The site on this gammaproteobacterial STAS domain-containing protein posed a problem of mixed chemistry: greasy side chains lay among charged and polar ones, and an 85-residue minibinder had to accommodate them all. Every structure here was modeled, so each effect on binding is a prediction and not a measurement.

The target was: MPDSNAGRALYAEHQGTYVLKLVGDIRAPICATLDRFVESMFCDVKLRSILVDLSETQLIDSTALGLIAKIAVHTRKRFQEKPVIISTRPDITRILDSMGLEQVFDIVQEASVISHAMNEVPVERCVESSACQKVLEAHRVLMSLNEKNHETFKEVVAALEFDQFDDVMNSTPDCCGGDSENTSVLPGTHKHVG

The binder's first parent sequence was: MRRRRFLEVLARTAKRKLRREFPDDVSAVIEKLERLLSDDDVTVEDFERLIDEIESDPELRPYRDVVRIFYPIFLIYEYIYPNNR

Structure prediction before any mutation:
Amino acid sequence: MPDSNAGRALYAEHQGTYVLKLVGDIRAPICATLDRFVESMFCDVKLRSILVDLSETQLIDSTALGLIAKIAVHTRKRFQEKPVIISTRPDITRILDSMGLEQVFDIVQEASVISHAMNEVPVERCVESSACQKVLEAHRVLMSLNEKNHETFKEVVAALEFDQFDDVMNSTPDCCGGDSENTSVLPGTHKHVG
Amino acid sequence: MRRRRFLEVLARTAKRKLRREFPDDVSAVIEKLERLLSDDDVTVEDFERLIDEIESDPELRPYRDVVRIFYPIFLIYEYIYPNNR
Repeated sequence: MPDSNAGRALYAEHQGTYVLKLVGDIRAPICATLDRFVESMFCDVKLRSILVDLSETQLIDSTALGLIAKIAVHTRKRFQEKPVIISTRPDITRILDSMGLEQVFDIVQEASVISHAMNEVPVERCVESSACQKVLEAHRVLMSLNEKNHETFKEVVAALEFDQFDDVMNSTPDCCGGDSENTSVLPGTHKHVG
Repeated sequence: MRRRRFLEVLARTAKRKLRREFPDDVSAVIEKLERLLSDDDVTVEDFERLIDEIESDPELRPYRDVVRIFYPIFLIYEYIYPNNR
């Protein structure tokens, strides 16, 4: 699998209008980068409108869709408006519709009209436990969009929640040490050979 | 295993949606989905072949939209449950 097909995130900002462009394979590995950028965008006091350009997106998974949906949730809360998606590929547009994004975005099929130079979104690396949390959060957002999505994702979310709980139980077996409120790890320090 | 449970969740959810949306007999598409998702080594290419098969068969084509909902969800499976872990 060539790295040249890895997903890329580009952005431009002008007078509070943000364009976020996603190119290539937009799947879970890029999601820390996307989540960080979405957070920074909504911290910008000048933010006025958001356009998401998917015209060069070749594949998109449900984690990335959940992060895109997060943009709509925040835009609705802050501006009582829908952000815009550009989607020119029919297979991508059908995925957006099937996940209810047509109800929370204005989806348009215009060719990209962005003439400003775009910058790469700064890459964010993510530890494994943080990556699982971002996957879970993204699916919770999708689940919240409408009743059909709730039914589609409720068992997926439950399975992901169970996996995180199972990881915690397996990684911290000493129940007595945990009560000391200290992160000191005592089970290995109690090996009295005698 | 976590991989097996995830695939079972997808199969169960897809089966439930098909039965709810189509009062007719959906056994044929359900059998294909269960065969695909019962294989712990299922690949993205395997899922894509199922979608192509459904679109090319007039008796299966009515179910394509429901099956396609699960493709983006399936795509996360290799990331969250890598084989070399």

Here proline 72 to valine was predicted to lower binding sharply. In the binder's fourth helix, the proline had rested against target Asp61, Ile95 and Met99 and shared a backbone hydrogen bond with Ser62. The mutant could not be placed reliably, so no new contacts explained the loss.

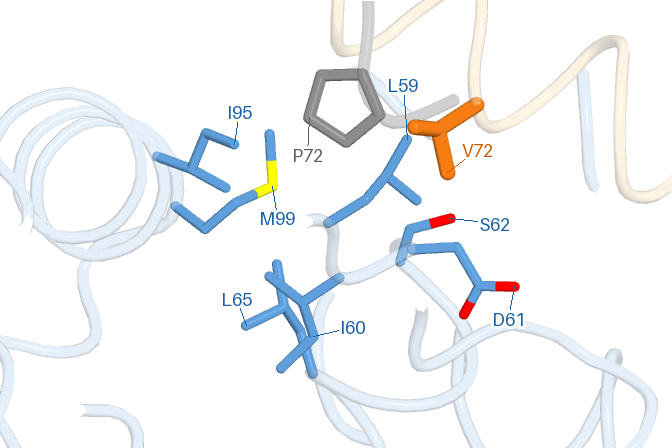
Proline 72 to valine near target Asp61, Ser62, Ile95 and Met99, with the old side chain gray, the new one orange and target residues blue. These views use one predicted model apiece and draw its polar contacts as dashes; the discussion ignores those that don't recur across predictions.

Arginine 85 to valine was expected to leave binding about unchanged. Neither side chain at this terminal loop position held a lasting contact with the target, which probably explained the indifference. Arginine stayed.

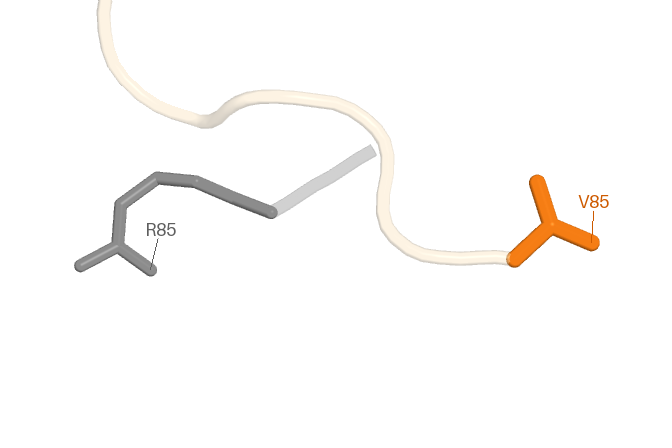
Arginine 85 to valine, with the old binder laid onto the new pose.

With proline 72 to asparagine, the modeled binder appeared to bind more tightly. Asparagine stayed against target Asp61, gave up proline's other contacts and hydrogen-bonded to target Arg27. An amide plausibly suited these charged neighbors. Binder Ile69 also took over the contact with target Met99, and binder Asp65 paired with target Arg94. This mutant became the parent sequence.

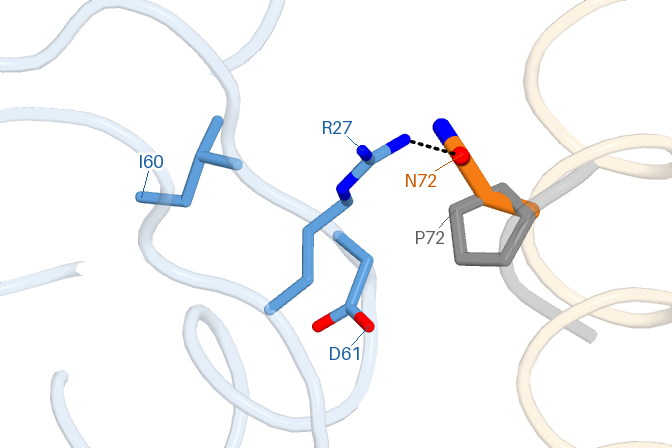
Proline 72 to asparagine, overlaid beside target Arg27, Ile60 and Asp61.

Here arginine 64 to lysine with tyrosine 79 to aspartate lowered predicted binding. Position 64 no longer sat near the like charge of target Arg94. Binder Asp79 kept the tyrosine's contacts with target Ala28 and Pro29 and formed a salt bridge with Arg27, but lost Ala131 and approached the negative Asp61. Lost ring surface and repulsion may have outweighed the bridge, though neither mutation was tested alone.

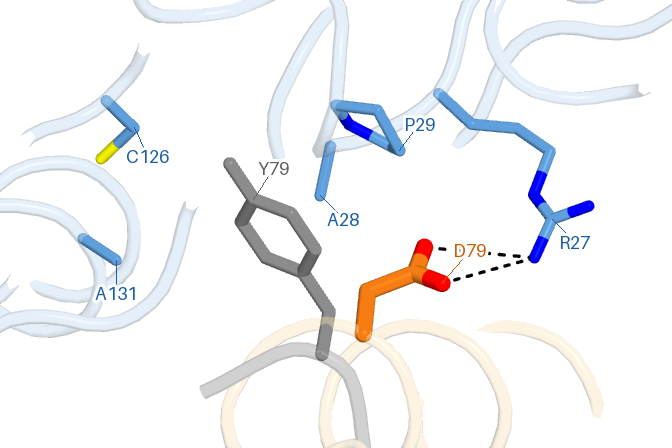
Tyrosine 79 to aspartate near target Arg27, Ala28, Pro29 and Ala131.

My reading of the prediction was that glutamate 21 to tryptophan greatly weakened binding. In the binder's first helix, glutamate had only grazed target Lys148, whereas tryptophan lay against it. Removing a negative charge near that lysine may have mattered, but the contacts did not explain so large a loss.

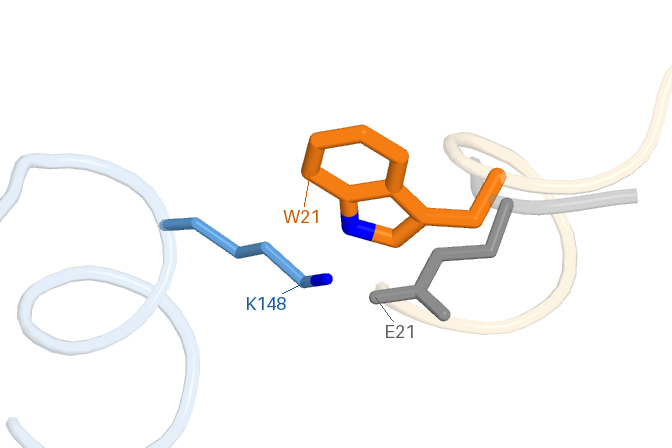
Glutamate 21 to tryptophan beside target Lys148.

With isoleucine 76 to glutamine, the binder was predicted to hold the target more tightly. Isoleucine had leaned from the fourth helix onto target Asp61 and Val135. Glutamine instead hydrogen-bonded to target Asp61, Ser62 and Thr63, apparently satisfying polar groups that a hydrocarbon could only cover. The parent sequence now carried Gln76 alongside Asn72.

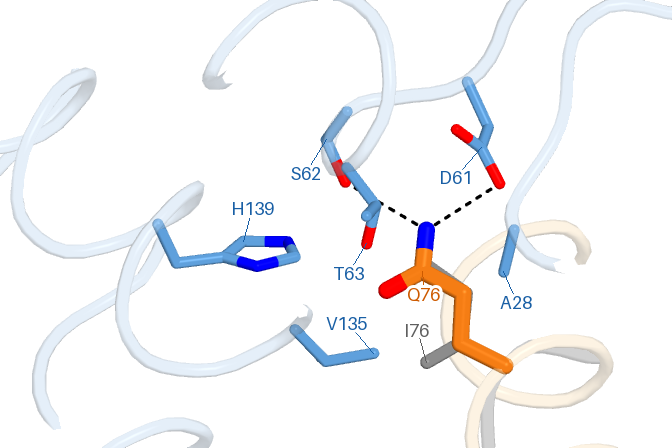
Isoleucine 76 to glutamine near target Asp61, Ser62, Thr63 and Val135.

Here valine 9 to phenylalanine cut predicted binding severely. This first-helix valine had nestled against target Glu155, Val156 and Ala159, while the ring met Ala159 and Phe162. The binder shifted, and its Arg5 lost a salt bridge to target Asp163. The ring was probably too bulky for the original fit.

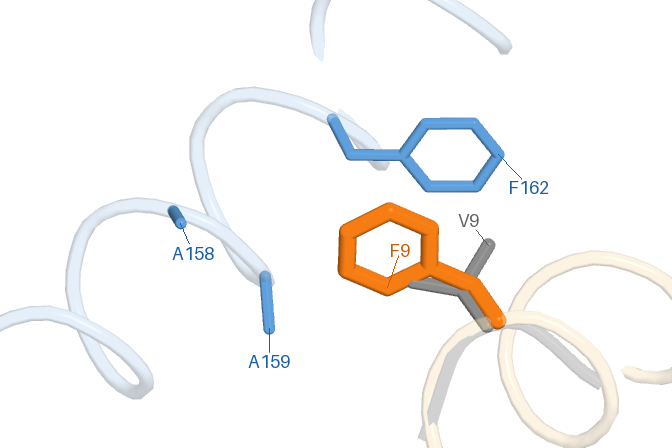
Valine 9 to phenylalanine, overlaid beside target Ala158, Ala159 and Phe162.

Tyrosine 79 to valine was expected to weaken binding greatly. Tyrosine had spanned target Ala28, Pro29 and Ala131, but valine merely brushed Ala28, and neighboring binder Ile80 lost target Leu160. Being nonpolar seemed insufficient without the reach to cover this patch.

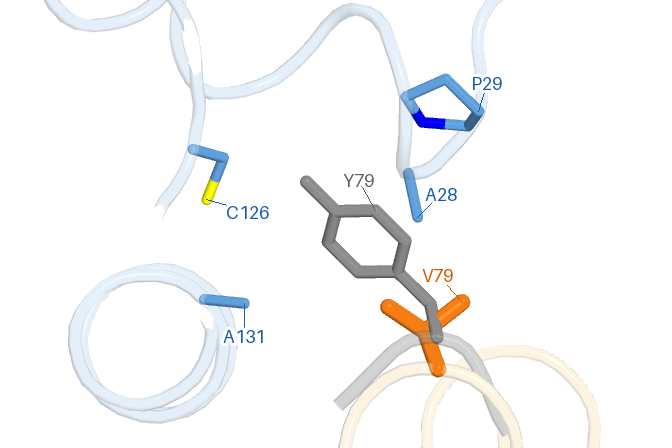
Tyrosine 79 to valine near target Ala28, Pro29 and Ala131.

With isoleucine 73 to lysine, the modeled binder appeared to bind far less tightly. This fourth-helix isoleucine had sat against target Phe153 and Val156. The mutant docked differently, its lysine pairing with target Glu81. Burying a charge is costly, which likely disfavored the original arrangement.

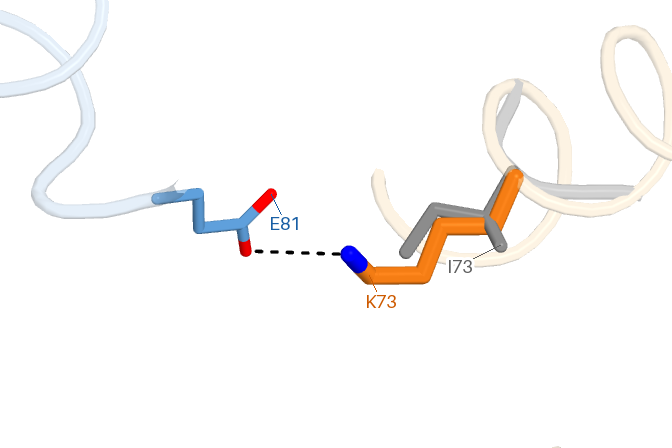
Isoleucine 73 to lysine, overlaid in the new pose beside target Glu81.

Here threonine 13 to serine with isoleucine 73 to leucine raised predicted binding. In the first helix, serine skimmed target Thr152 and Glu155 as threonine had, and also Val156. Leucine retained target Phe153 and Val156 and added His139, while binder Arg16 and Arg20 gained contacts with target Glu151. Leucine's different branching may have fitted better, but the two effects could not be separated. Both mutations entered the parent sequence.

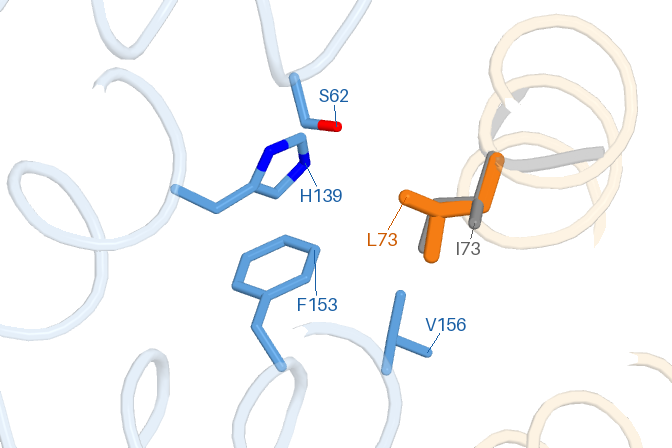
Isoleucine 73 to leucine among target Ser62, His139, Phe153 and Val156.

My guess from the models was that arginine 64 to alanine with isoleucine 80 to leucine left binding about unchanged. Alanine removed a positive charge near target Arg94. Leucine kept isoleucine's contacts with target Ala131, Cys132 and Val135 but lost Leu160. Relieved repulsion may have offset poorer packing, or both may have mattered little. Neither mutation was kept.

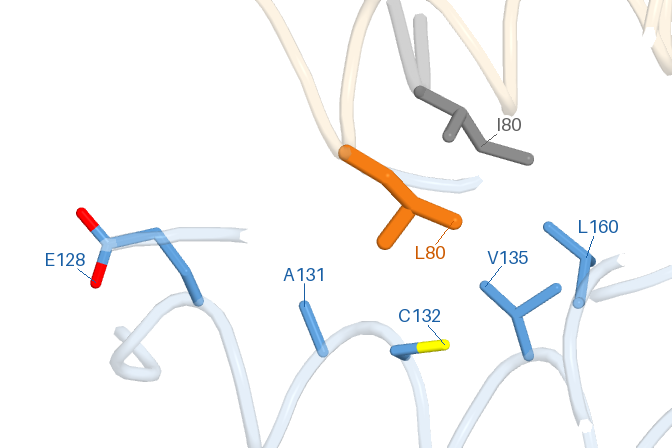
Isoleucine 80 to leucine near target Ala131, Cys132, Val135 and Leu160.

With valine 9 to tyrosine and aspartate 65 to tryptophan, the binder was computed to bind less tightly. Tyrosine exchanged target Val156 for Ala158, and tryptophan traded a salt bridge with target Arg94 for contact with Ser98. Again a ring at position 9 missed Val156, although the broken bridge could also have been responsible.

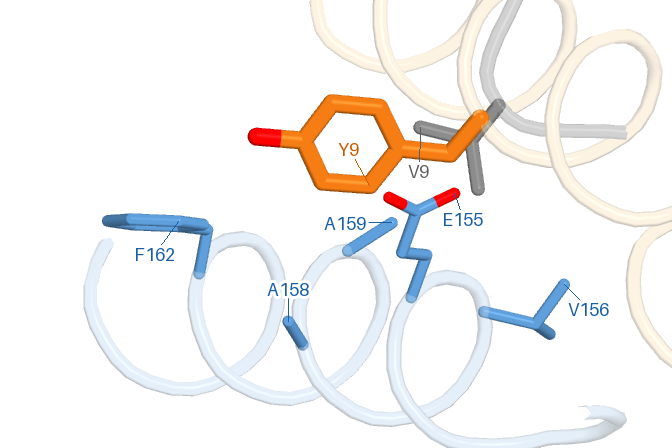
Valine 9 to tyrosine near target Glu155, Val156, Ala158 and Ala159.

Here glutamine 76 to glutamate kept predicted binding roughly steady. Glutamate lost the hydrogen bonds to target Asp61 and Ser62 and brought a like charge near Asp61, but bonded to both the side chain and backbone of target Thr63. Those bonds perhaps compensated. The parent sequence retained glutamine.

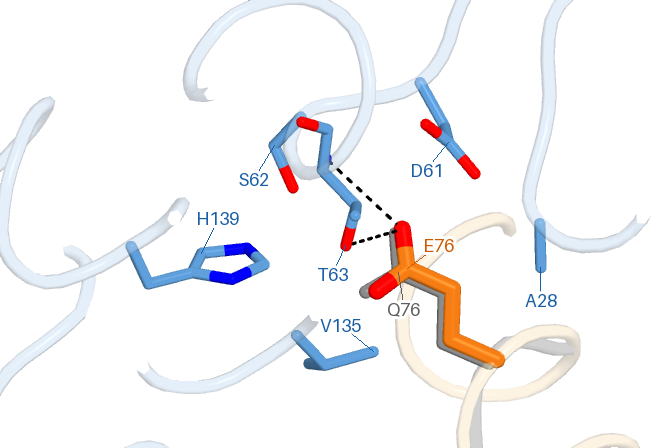
Glutamine 76 to glutamate near target Asp61, Ser62 and Thr63.

Arginine 5 to valine with glutamate 21 to lysine was expected to weaken binding. Arginine had lain against target Phe162 and paired with Asp163, and glutamate had grazed target Lys148. Neither replacement kept a steady contact. Both mutations plausibly spoiled the charge matching along the first helix, in unknown shares.

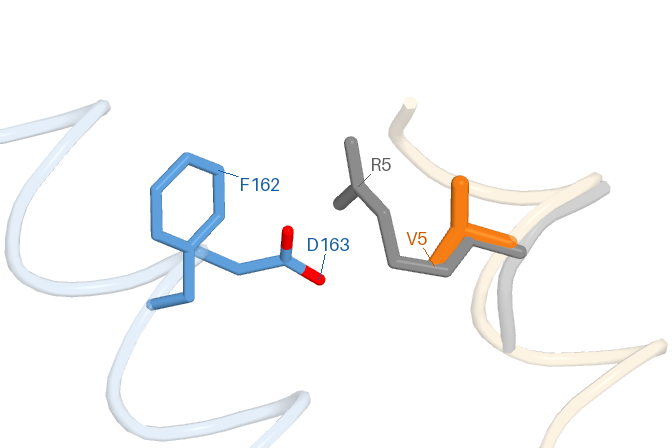
Arginine 5 to valine beside target Phe162 and Asp163.

With arginine 16 to histidine and glutamate 21 to glutamine, the modeled binder appeared to bind about as tightly. Arginine had bonded to the backbone of target Glu151 and paired with Glu155, whereas histidine scarcely reached Glu151. Glutamine lost the faint contact with target Lys148, and binder Arg20 released target Glu151. The contacts did not explain why this cost so little, and the parent sequence stood.

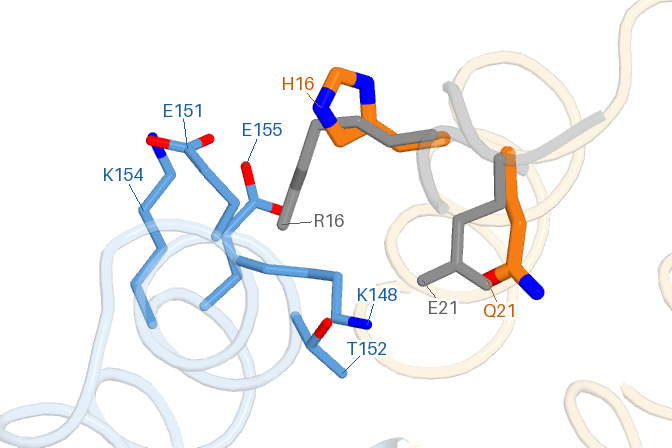
Arginine 16 to histidine and glutamate 21 to glutamine near target Lys148, Glu151 and Glu155.

The best design carried Ser13, Asn72, Leu73 and Gln76, and was predicted to bind far better than the start. Its sequence was: MRRRRFLEVLARSAKRKLRREFPDDVSAVIEKLERLLSDDDVTVEDFERLIDEIESDPELRPYRDVVRIFYNLFLQYEYIYPNNR

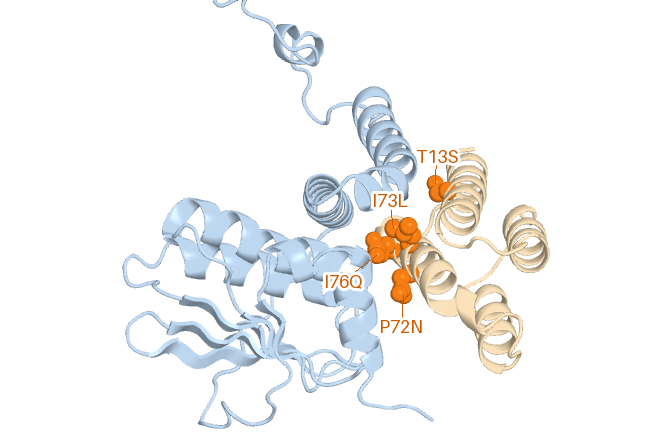
The final complex, with the target pale blue, the binder pale orange and the mutated side chains as orange spheres.

The predictions favored a fourth helix that matched each target patch in kind. Polar side chains suited binder positions 72 and 76, facing target Arg27 and Asp61 through Thr63. Nonpolar packing came from leucine at binder position 73, against target Phe153 and Val156, a broad tyrosine ring at 79, over target Ala28 and Pro29, and an aliphatic side chain at 80.

Along the binder's first helix, they favored a compact valine at 9 and glutamate at 21, although glutamine there was tolerated in one pair. Less certainly, they favored the salt bridges from binder Arg5 to target Asp163 and from binder Asp65 to target Arg94. They argued against bulky rings at binder positions 9 and 21, valine at 72, a charge at 73 and short side chains at 79.